# A minibinder against the YcxB-like protein of Bacteroides graminisolvens

The target was the YcxB-like protein domain-containing protein from Bacteroides graminisolvens, or possibly one domain of it.

Target sequence: MVCYYSSLTCGACVNFAISKIDEFFPSPEEQSRIYFVACNFNEKAEFQKKNTIRWNKKIDGLAIEESNNVCYFIVQNNSISRIFIPEEKFENYTNTYLKEIKKKYF

Starting binder: MRIEILIEKLIRLLRDLEGADKITEEVKEKLIEALKELVREMEKEGGDPDKIDFLREMAEDIKGIPVGAISEDVRKMLRQFIQLLEVL

Computed backbone of the complex, before any changes:
């Protein structure tokens, strides 16, 4: 599972998305299977999650770069699927997504 | 098969609405009826109660959408419905 965001993403939106991941995947084993991808950050940036990957390339099929939204997705066999853009205003939908991802992939 | 067809029908209706300027009572009724049919089929097959609860919640949230011009918040809601239906 990937949590993807950019340097232009709203900080509160990123914090919401990460806190929901920590809520639904609290164990170290679960966390080891989750990757945080930070796009277009400078080298001085520090990240909330220790296991954050810096990324500066475009990801085809992921329209979020134009909107600067944080998003969740699954990567299997070099393919991206199950894309979801969490919204704090609709927290229950994020809960439903994360519950389903946990059942299917964890 | 029937559940997958109903999910595809719902996604198509939601994508058509995503491209629209306005939502009508007729479109809301079509969405709600499709969701009720999907719930009935999932209950009949002993489907996951959490998925059924979400589909009922989706129907209630659609009832609350005001007829007329589609707000940005409603557009975000509809996008999340599509994304969730693709996970189910």

Every structure and every verdict on binding here came from prediction rather than measurement.

## The surface around target Tyr93

Trial 1 made the change Phe54Ile in the binder's third helix, where the phenylalanine had rested against target Tyr93 and Thr96. Bearing this substitution, the binder was predicted to bind more strongly, and it became the running best. Ile54 kept both partners and added target Asn92, which binder Glu57 now also reached. The smaller, branched side chain may have let the helix settle closer.

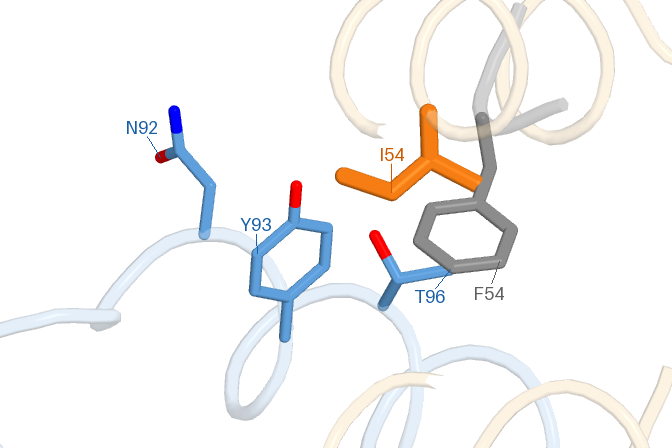
Phe54Ile beside target Asn92, Tyr93 and Thr96, with the old side chain gray, the new one orange and target residues blue. Here and below, any dashes link polar atoms that lie close in one sampled model; some don't hold up in repeat predictions, and the text doesn't count them.

Trial 2 evaluated Gln80Asn in the fourth helix. The glutamine had touched target Phe84, Glu87, Phe90 and Tyr93 and hydrogen-bonded to the Ile85 backbone. This binder was predicted to bind more weakly than the running best. Asn80 held only the hydrogen bond and the Phe84 contact, so the shorter amide probably filled the site less well in this setting.

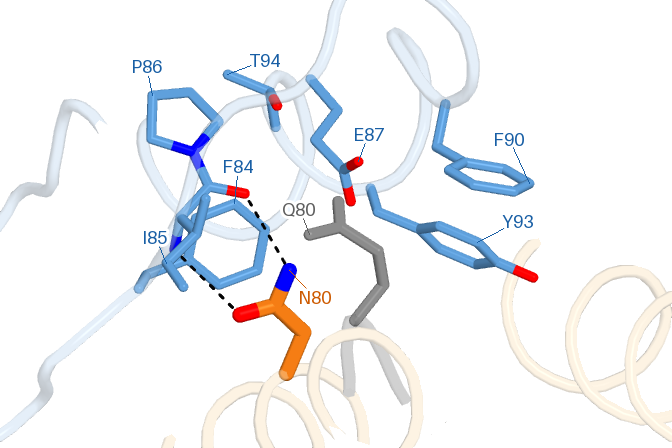
Gln80Asn among target Phe84, Ile85, Glu87, Phe90 and Tyr93.

Trial 3 combined Lys51His, Met77Val and Phe81Met. The lysine had formed a salt bridge with target Glu100, while the methionine and phenylalanine lay against target Phe90 and Tyr93, respectively. Once these changes were made, the modelled interaction was about as strong as before, and they were not kept. His51 hydrogen-bonded to Glu100, Val77 touched both target rings, and Met81 stayed on Tyr93, suggesting an exchange of comparable contacts.

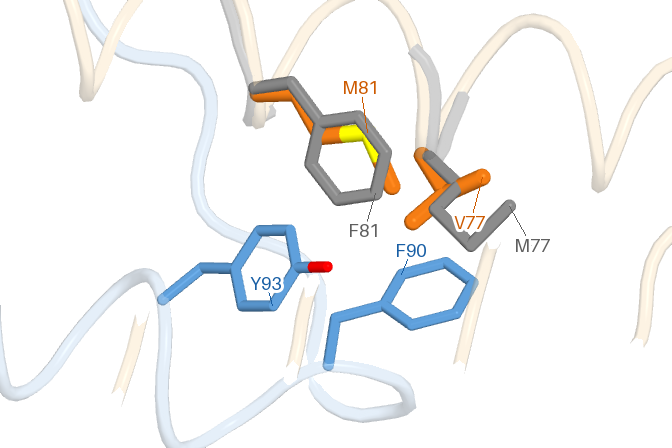
Met77Val and Phe81Met beside target Phe90 and Tyr93.

Trial 4 brought together Glu18Phe, Gln80Asn and Phe81Met. Binder Glu18, in the first helix, had no steady target contact, Gln80 spanned the site around target Phe84 and Phe90, and Phe81 met target Tyr93. In the prediction, the variant seemed to bind more strongly than the running best, and all three changes were carried forward. This time Asn80 retained target Glu87 and Tyr93 as well as Phe84 and the Ile85 backbone bond. Met81 remained on Tyr93, binder Arg79 gained a salt bridge to target Glu65, and Phe18 made no steady contact. A flexible neighbour may have helped the asparagine fit, but no single change could be credited.

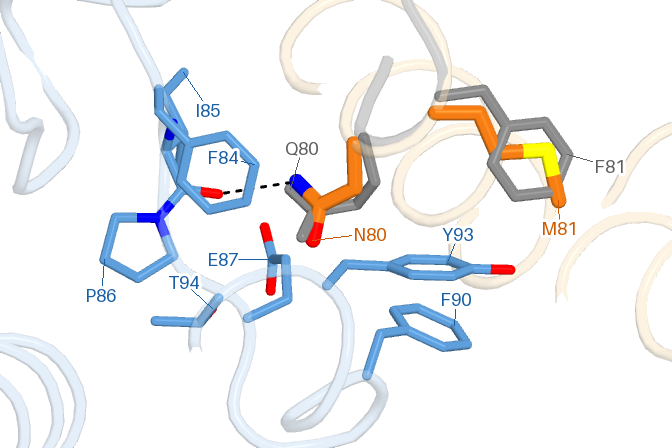
Gln80Asn and Phe81Met near target Phe84, Ile85, Glu87 and Tyr93.

Trial 5 introduced Met77Asn where the methionine had leaned on target Phe90. With this substitution, the binder's predicted strength was essentially unchanged, and Met77 stayed. The asparagine touched the same ring, suggesting that this contact did not need a long hydrophobic side chain.

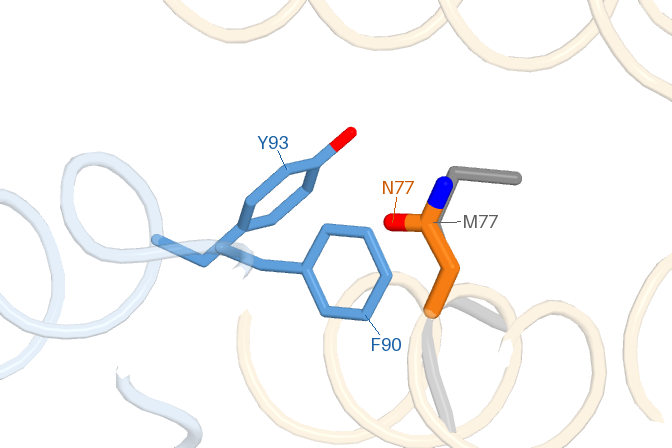
Met77Asn beside target Phe90 and Tyr93.

## The binder's C-terminal end and the target helix

Trial 6 evaluated Met77Trp, Asn80Met and Val87Phe. Met77 had touched target Phe90, Asn80 had bonded to the target's Ile85 backbone, and Val87 had nestled among target Arg82, Tyr97 and Glu100. Computed binding was far weaker than for the running best. Trp77 added target Tyr93, and Phe87 extended to target Ile101, Lys104 and Tyr105, but Met80 lacked the hydrogen bond. Either that loss or crowding by the rings could have been responsible.

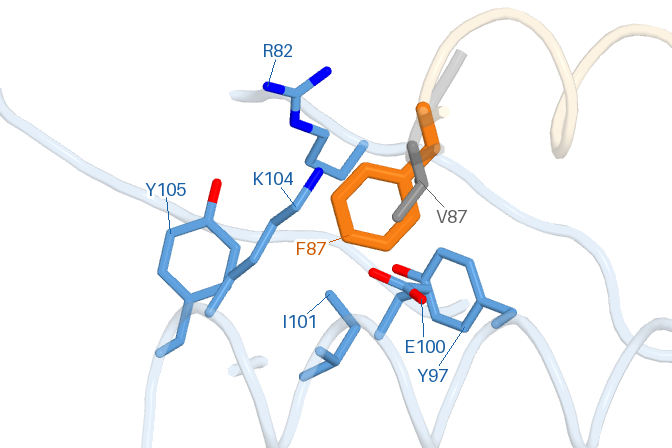
Val87Phe among target Arg82, Tyr97, Glu100, Ile101, Lys104 and Tyr105.

Trial 7 made Leu84Tyr, replacing a leucine seated against target Tyr93, Thr96 and Tyr97. Once the change was made, the predicted interaction was undermined. Tyr84 kept only Thr96, and binder Met58 lost touch with Tyr93 too. The long, rigid ring probably could not occupy the space that suited leucine.

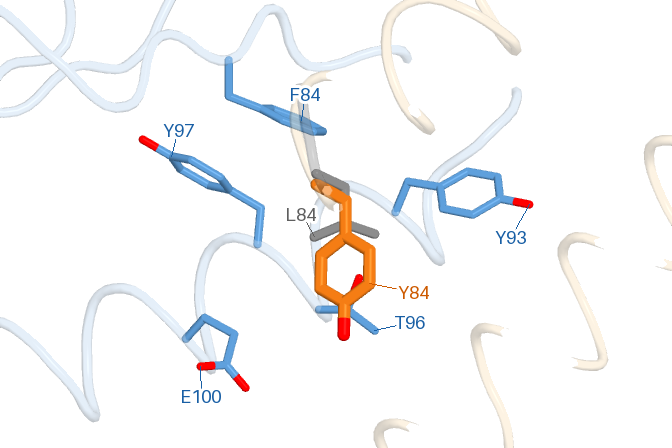
Leu84Tyr facing target Tyr93, Thr96 and Tyr97.

Trial 8 joined Lys51Glu, Ile54Val and Leu88Ala. Lys51 had paired with target Glu100, Leu88 had lain against that same residue, and Ile54 had covered target Asn92, Tyr93 and Thr96. As modelled, the variant appeared to bind far less strongly than the running best. Glu51 placed a negative charge near Glu100, Val54 lost Thr96, and Ala88 kept only a backbone hydrogen bond to target Lys104. Repulsion and thinner packing may both have contributed.

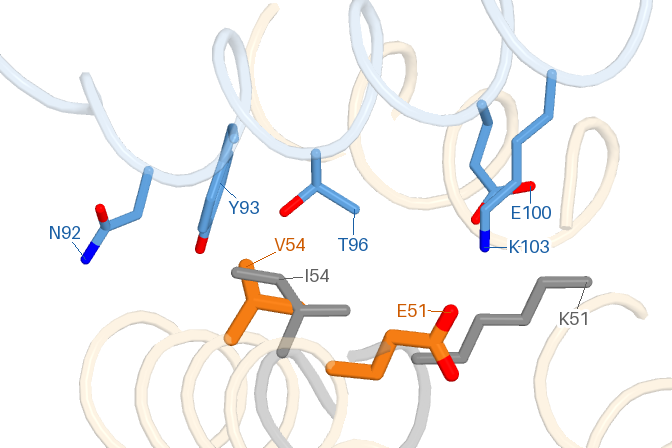
Ile54Val and Lys51Glu near target Asn92, Tyr93, Thr96 and Glu100.

Trial 9 tested Leu88Asn at the binder's terminal residue, which had touched target Glu100 and bonded through its backbone to target Lys104. Bearing this change, the binder was expected to bind much less strongly. Asn88 still met Glu100, but the backbone bond disappeared, as did the salt bridge from binder Asp48 to target Lys103. A small polar side chain may have seated the chain end less well than leucine.

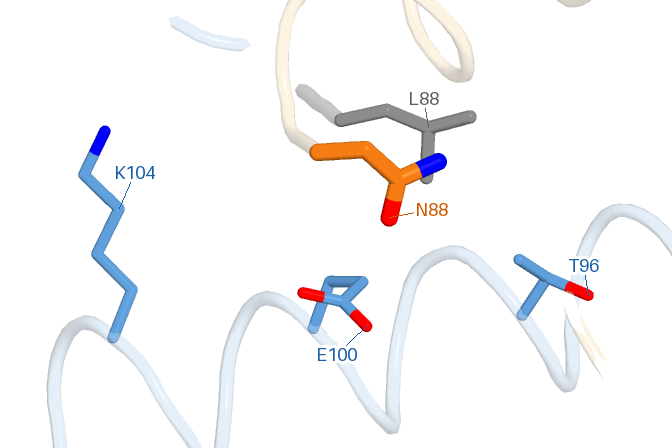
Leu88Asn near target Thr96, Glu100 and Lys104.

## From target Glu87 to Lys104

Trial 10 evaluated Glu57Gln, Asp73Glu and Asn80Tyr. Glu57 had hydrogen-bonded to target Asn92, Asp73 had paired with target Lys89, and Asn80 had held the target's Ile85 backbone. This binder was predicted to bind far more weakly than the running best. Glu73 kept its salt bridge, but Gln57 only grazed target Tyr93. Tyr80 bonded to target Glu87 instead of the backbone, while binder Lys76 and Arg79 lost Glu87, so the ring plausibly disrupted this polar network.

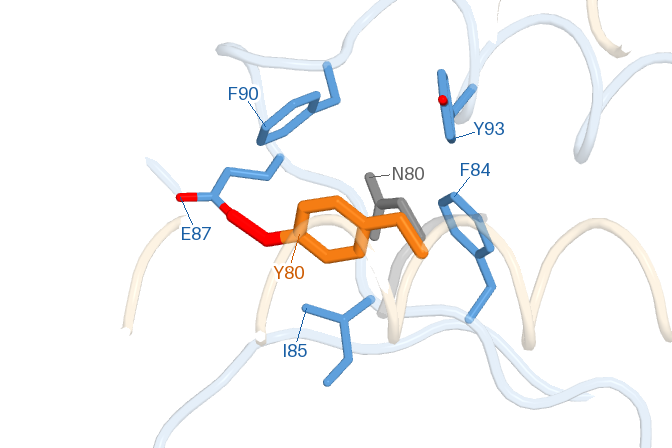
Asn80Tyr among target Ile85, Glu87, Phe90 and Tyr93.

Trial 11 combined Lys76Phe, Leu84Glu and Leu88Arg. The lysine had touched target Glu87, Leu84 had met target Tyr93, Thr96 and Tyr97, and Leu88 had rested on target Glu100. With these changes made, the computed interaction was severely undermined. Phe76 stayed on Glu87, and Arg88 left Glu100. Glu84 bonded to the Tyr97 backbone but gave up packing against both tyrosines and sat near the like-charged Glu100. An acid in this largely hydrophobic site was a likely contributor.

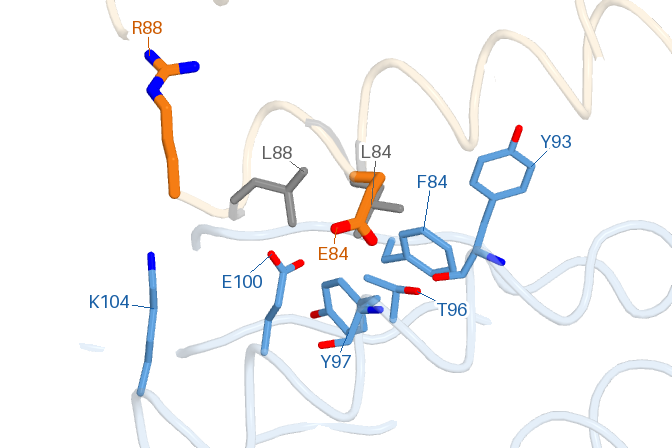
Leu84Glu and Leu88Arg facing target Tyr93, Thr96, Tyr97, Glu100 and Lys104.

Trial 12 made Leu88Ile, again replacing the leucine that met target Glu100 and Lys104. By prediction, the variant seemed to bind about as strongly as the running best, which kept its leucine. Like Asn88, Ile88 touched Glu100 and lost the backbone bond to Lys104. Hydrophobic character therefore probably mattered more here than that bond.

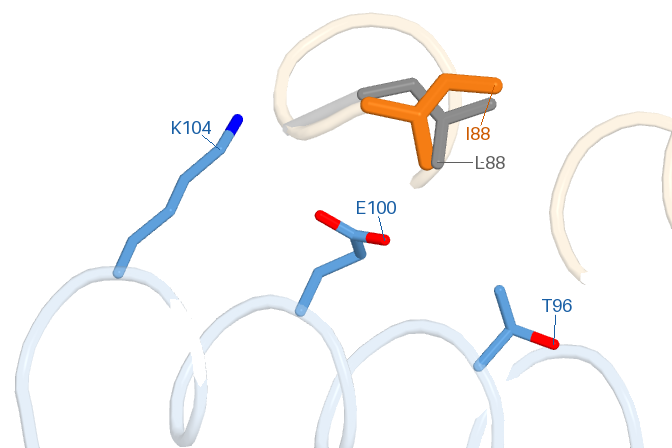
Leu88Ile near target Thr96, Glu100 and Lys104.

## The binder's third and fourth helices

Trial 13 restored starting residues through Ile54Phe, Asn80Gln and Met81Phe, at positions that had all touched target Tyr93. Bearing these substitutions, the binder was predicted to bind far less strongly. Gln80 regained target Phe90, but binder positions 54 and 57 no longer packed against target Asn92, and binder Met58 left Tyr93. The larger residues may have held the third helix away. Since binder Phe18 was still present, it was apparently not sufficient for the earlier gains.

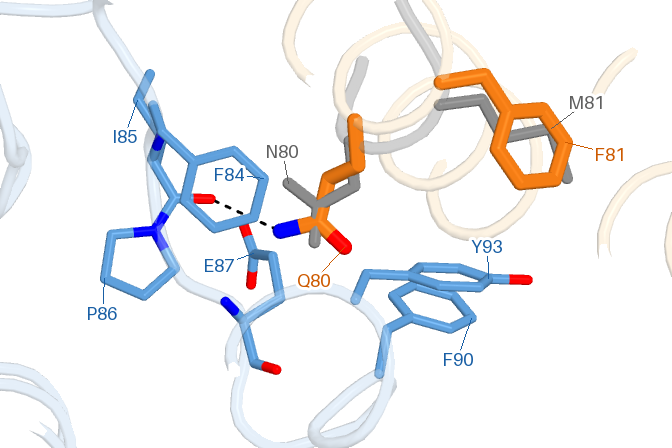
Asn80Gln and Met81Phe near target Phe84, Ile85, Phe90 and Tyr93.

Trial 14 evaluated Ile54Phe, Glu57Leu and Asp61Val along the third helix. Ile54 had lain across target Asn92, Tyr93 and Thr96, while Glu57 and Asp61 hydrogen-bonded to Asn92 and Tyr93, respectively. Predicted binding fell far below that of the running best. The binder could not be placed reliably, so no new contacts could explain the result, although neither leucine nor valine can form side-chain hydrogen bonds.

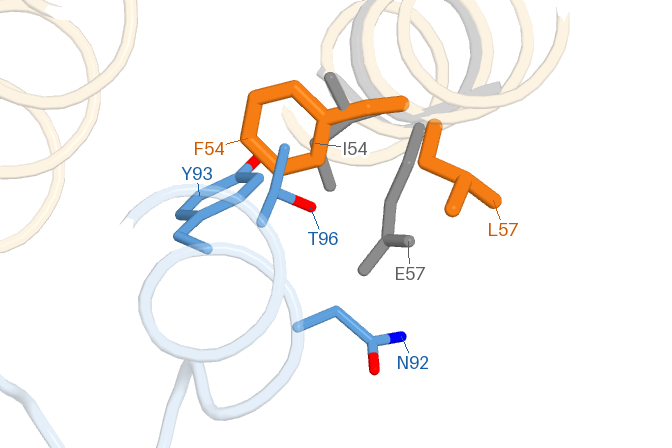
Glu57Leu and Ile54Phe, overlaid on the earlier design's pose, beside target Asn92, Tyr93 and Thr96.

Trial 15 introduced Ile54Thr, Arg79His and Asn80Trp. Ile54 had reached target Asn92, Arg79 had bridged target Glu65 and Glu87, and Asn80 had bonded to the target's Ile85 backbone. Once these were replaced, the modelled interaction was greatly weakened. Thr54 gained a hydrogen bond to target Thr96 but lost Asn92, His79 made only glancing contacts, and Trp80 touched just target Glu87 and Phe90. Histidine is short and mostly neutral, and the missing salt bridges and backbone bond probably shared the blame.

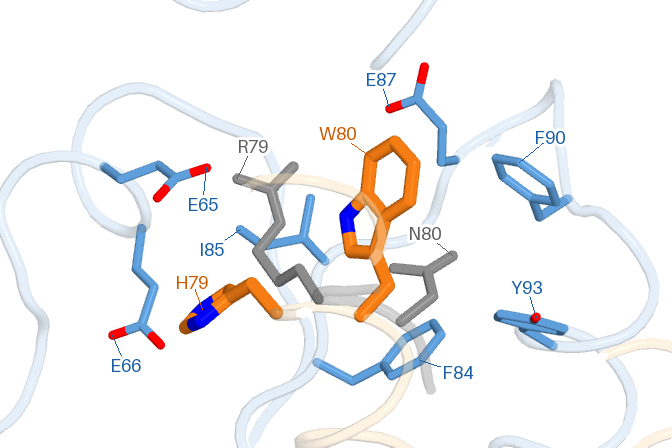
Asn80Trp and Arg79His near target Glu65, Glu66, Ile85, Glu87 and Phe90.

## Around target Arg82 and Ile83

Trial 16 tested Val87Leu, where the valine had sat among target Arg82, Tyr97 and Glu100. In the model, this variant seemed to bind less strongly than the running best. Leu87 also reached target Ile101 and Lys104, but binder Lys51 lost its salt bridge to Glu100. The extra length may have shifted the binder, gaining local contact at a cost elsewhere.

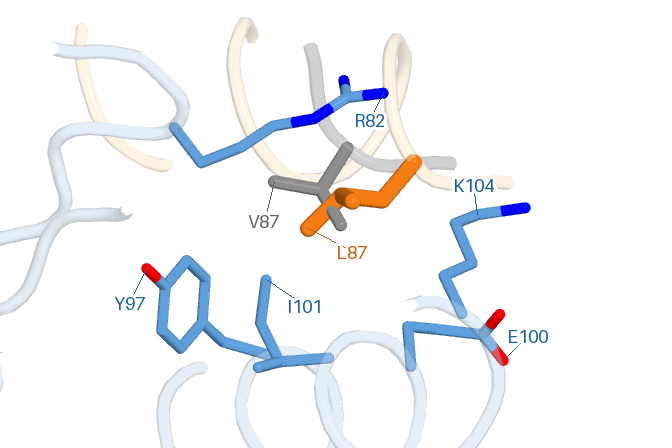
Val87Leu among target Arg82, Tyr97, Glu100, Ile101 and Lys104.

Trial 17 combined Glu57Asp, Asn80Trp and Gln83Trp. Glu57 had bonded to target Asn92, and both amides to the target's Ile85 backbone, with Gln83 also lying along target Ile83 and Phe84. Carrying these substitutions, the binder was expected to bind much less strongly. No dependable arrangement of the complex emerged, leaving the cause uncertain, though tryptophans may have been too bulky to replace the amides.

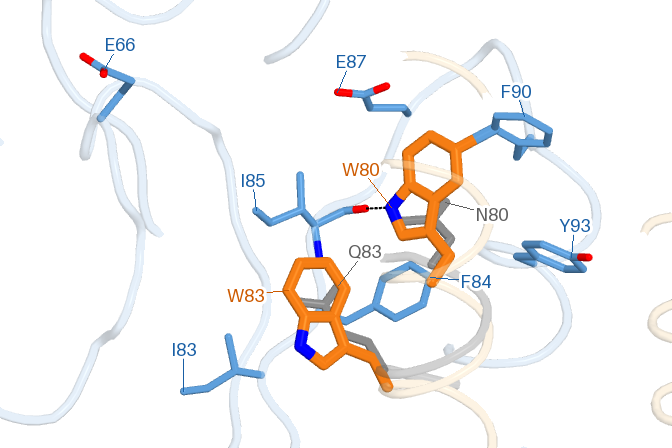
Asn80Trp and Gln83Trp with target Ile83, Phe84, Ile85, Glu87 and Phe90.

Trial 18 evaluated Lys51Arg, Met81Trp and Gln83His, whose original residues had engaged the target's Glu100, Tyr93 and Ile83 to Ile85 stretch, respectively. This binder was computed to bind far more weakly than the running best. Arg51 kept the salt bridge but approached the positive target Lys103, and Trp81 stayed on Tyr93. His83 moved its hydrogen bond from the Ile85 backbone to that of Ile83, and binder Asp73 lost target Lys89. The fourth helix may have shifted along the target loop.

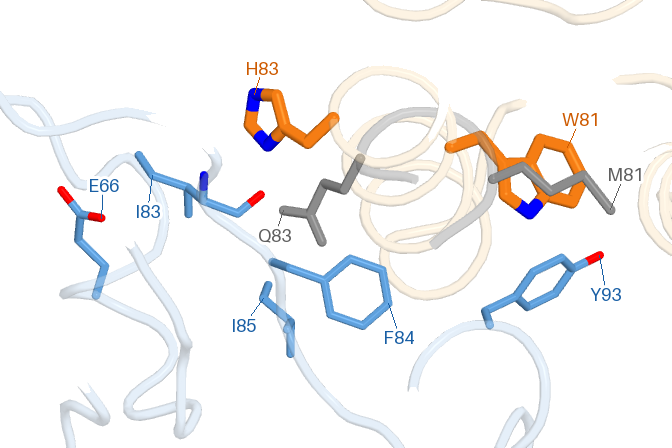
Gln83His and Met81Trp near target Ile83, Phe84, Ile85 and Tyr93.

Trial 19 made Asp50Glu, Glu57Thr and Glu86Asp. Asp50 had brushed target Lys99, Glu57 had bonded to target Asn92, and the Glu86 backbone had bonded to target Arg82. After these changes, the predicted interaction was roughly preserved, and the running best stood. Glu50 and Asp86 formed salt bridges with Lys99 and Arg82, respectively, while Thr57 lost Asn92. These effects may have cancelled, or each may have been small.

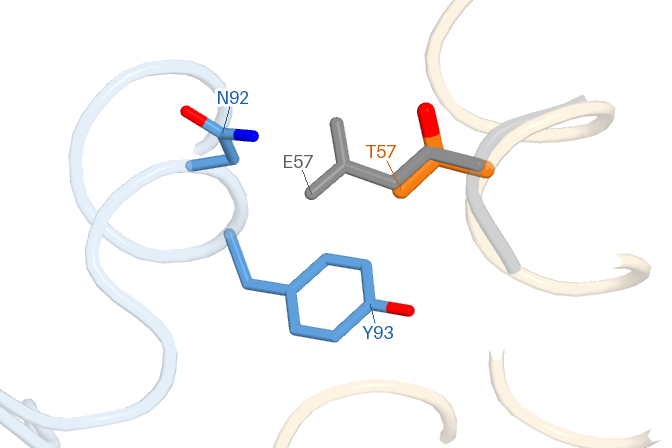
Glu57Thr beside target Asn92 and Tyr93.

## The interface as a whole

The best design overall came from trial 4 and carried Glu18Phe, Phe54Ile, Gln80Asn and Phe81Met. Its complex was modelled with confidence, and it was predicted to bind far more strongly than the starting binder.

Final binder: MRIEILIEKLIRLLRDLFGADKITEEVKEKLIEALKELVREMEKEGGDPDKIDILREMAEDIKGIPVGAISEDVRKMLRNMIQLLEVL

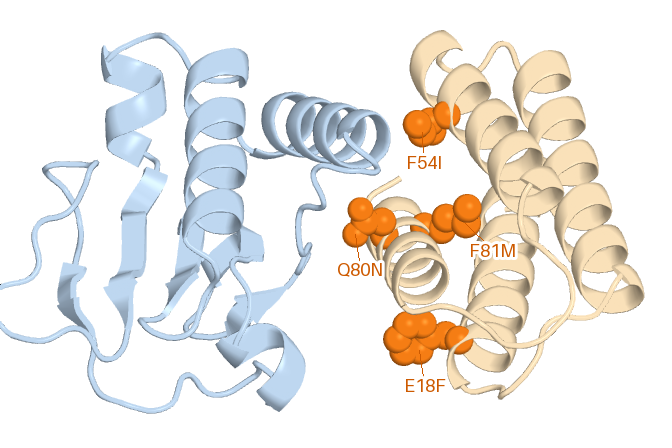
The final complex, with the target pale blue, the binder pale orange and side chains that differ from the start as orange spheres.

The predictions favored moderately sized hydrophobic side chains against the target helix bearing Tyr93: binder Ile54, Leu84, Val87, and leucine or isoleucine at 88, each supported by a single change. Along the target loop, they favored amides at binder positions 80 and 83, bonded to the Ile85 backbone. Asn80 was favored only in company with Met81 and Phe18. Around this core, the best design paired binder Lys51 with target Glu100, binder Asp73 with target Lys89, and binder Arg79 with target Glu65 and Glu87. Binder positions 50, 57, 77 and 86 tolerated some variation.

On the binder, the predictions argued against tyrosine at 84, side chains larger than valine at 87, and asparagine at 88. With less certainty, because the changes came in groups, they also disfavored acids at 51 or 84, aromatic rings at 80, 81 or 83, and the loss of Arg79.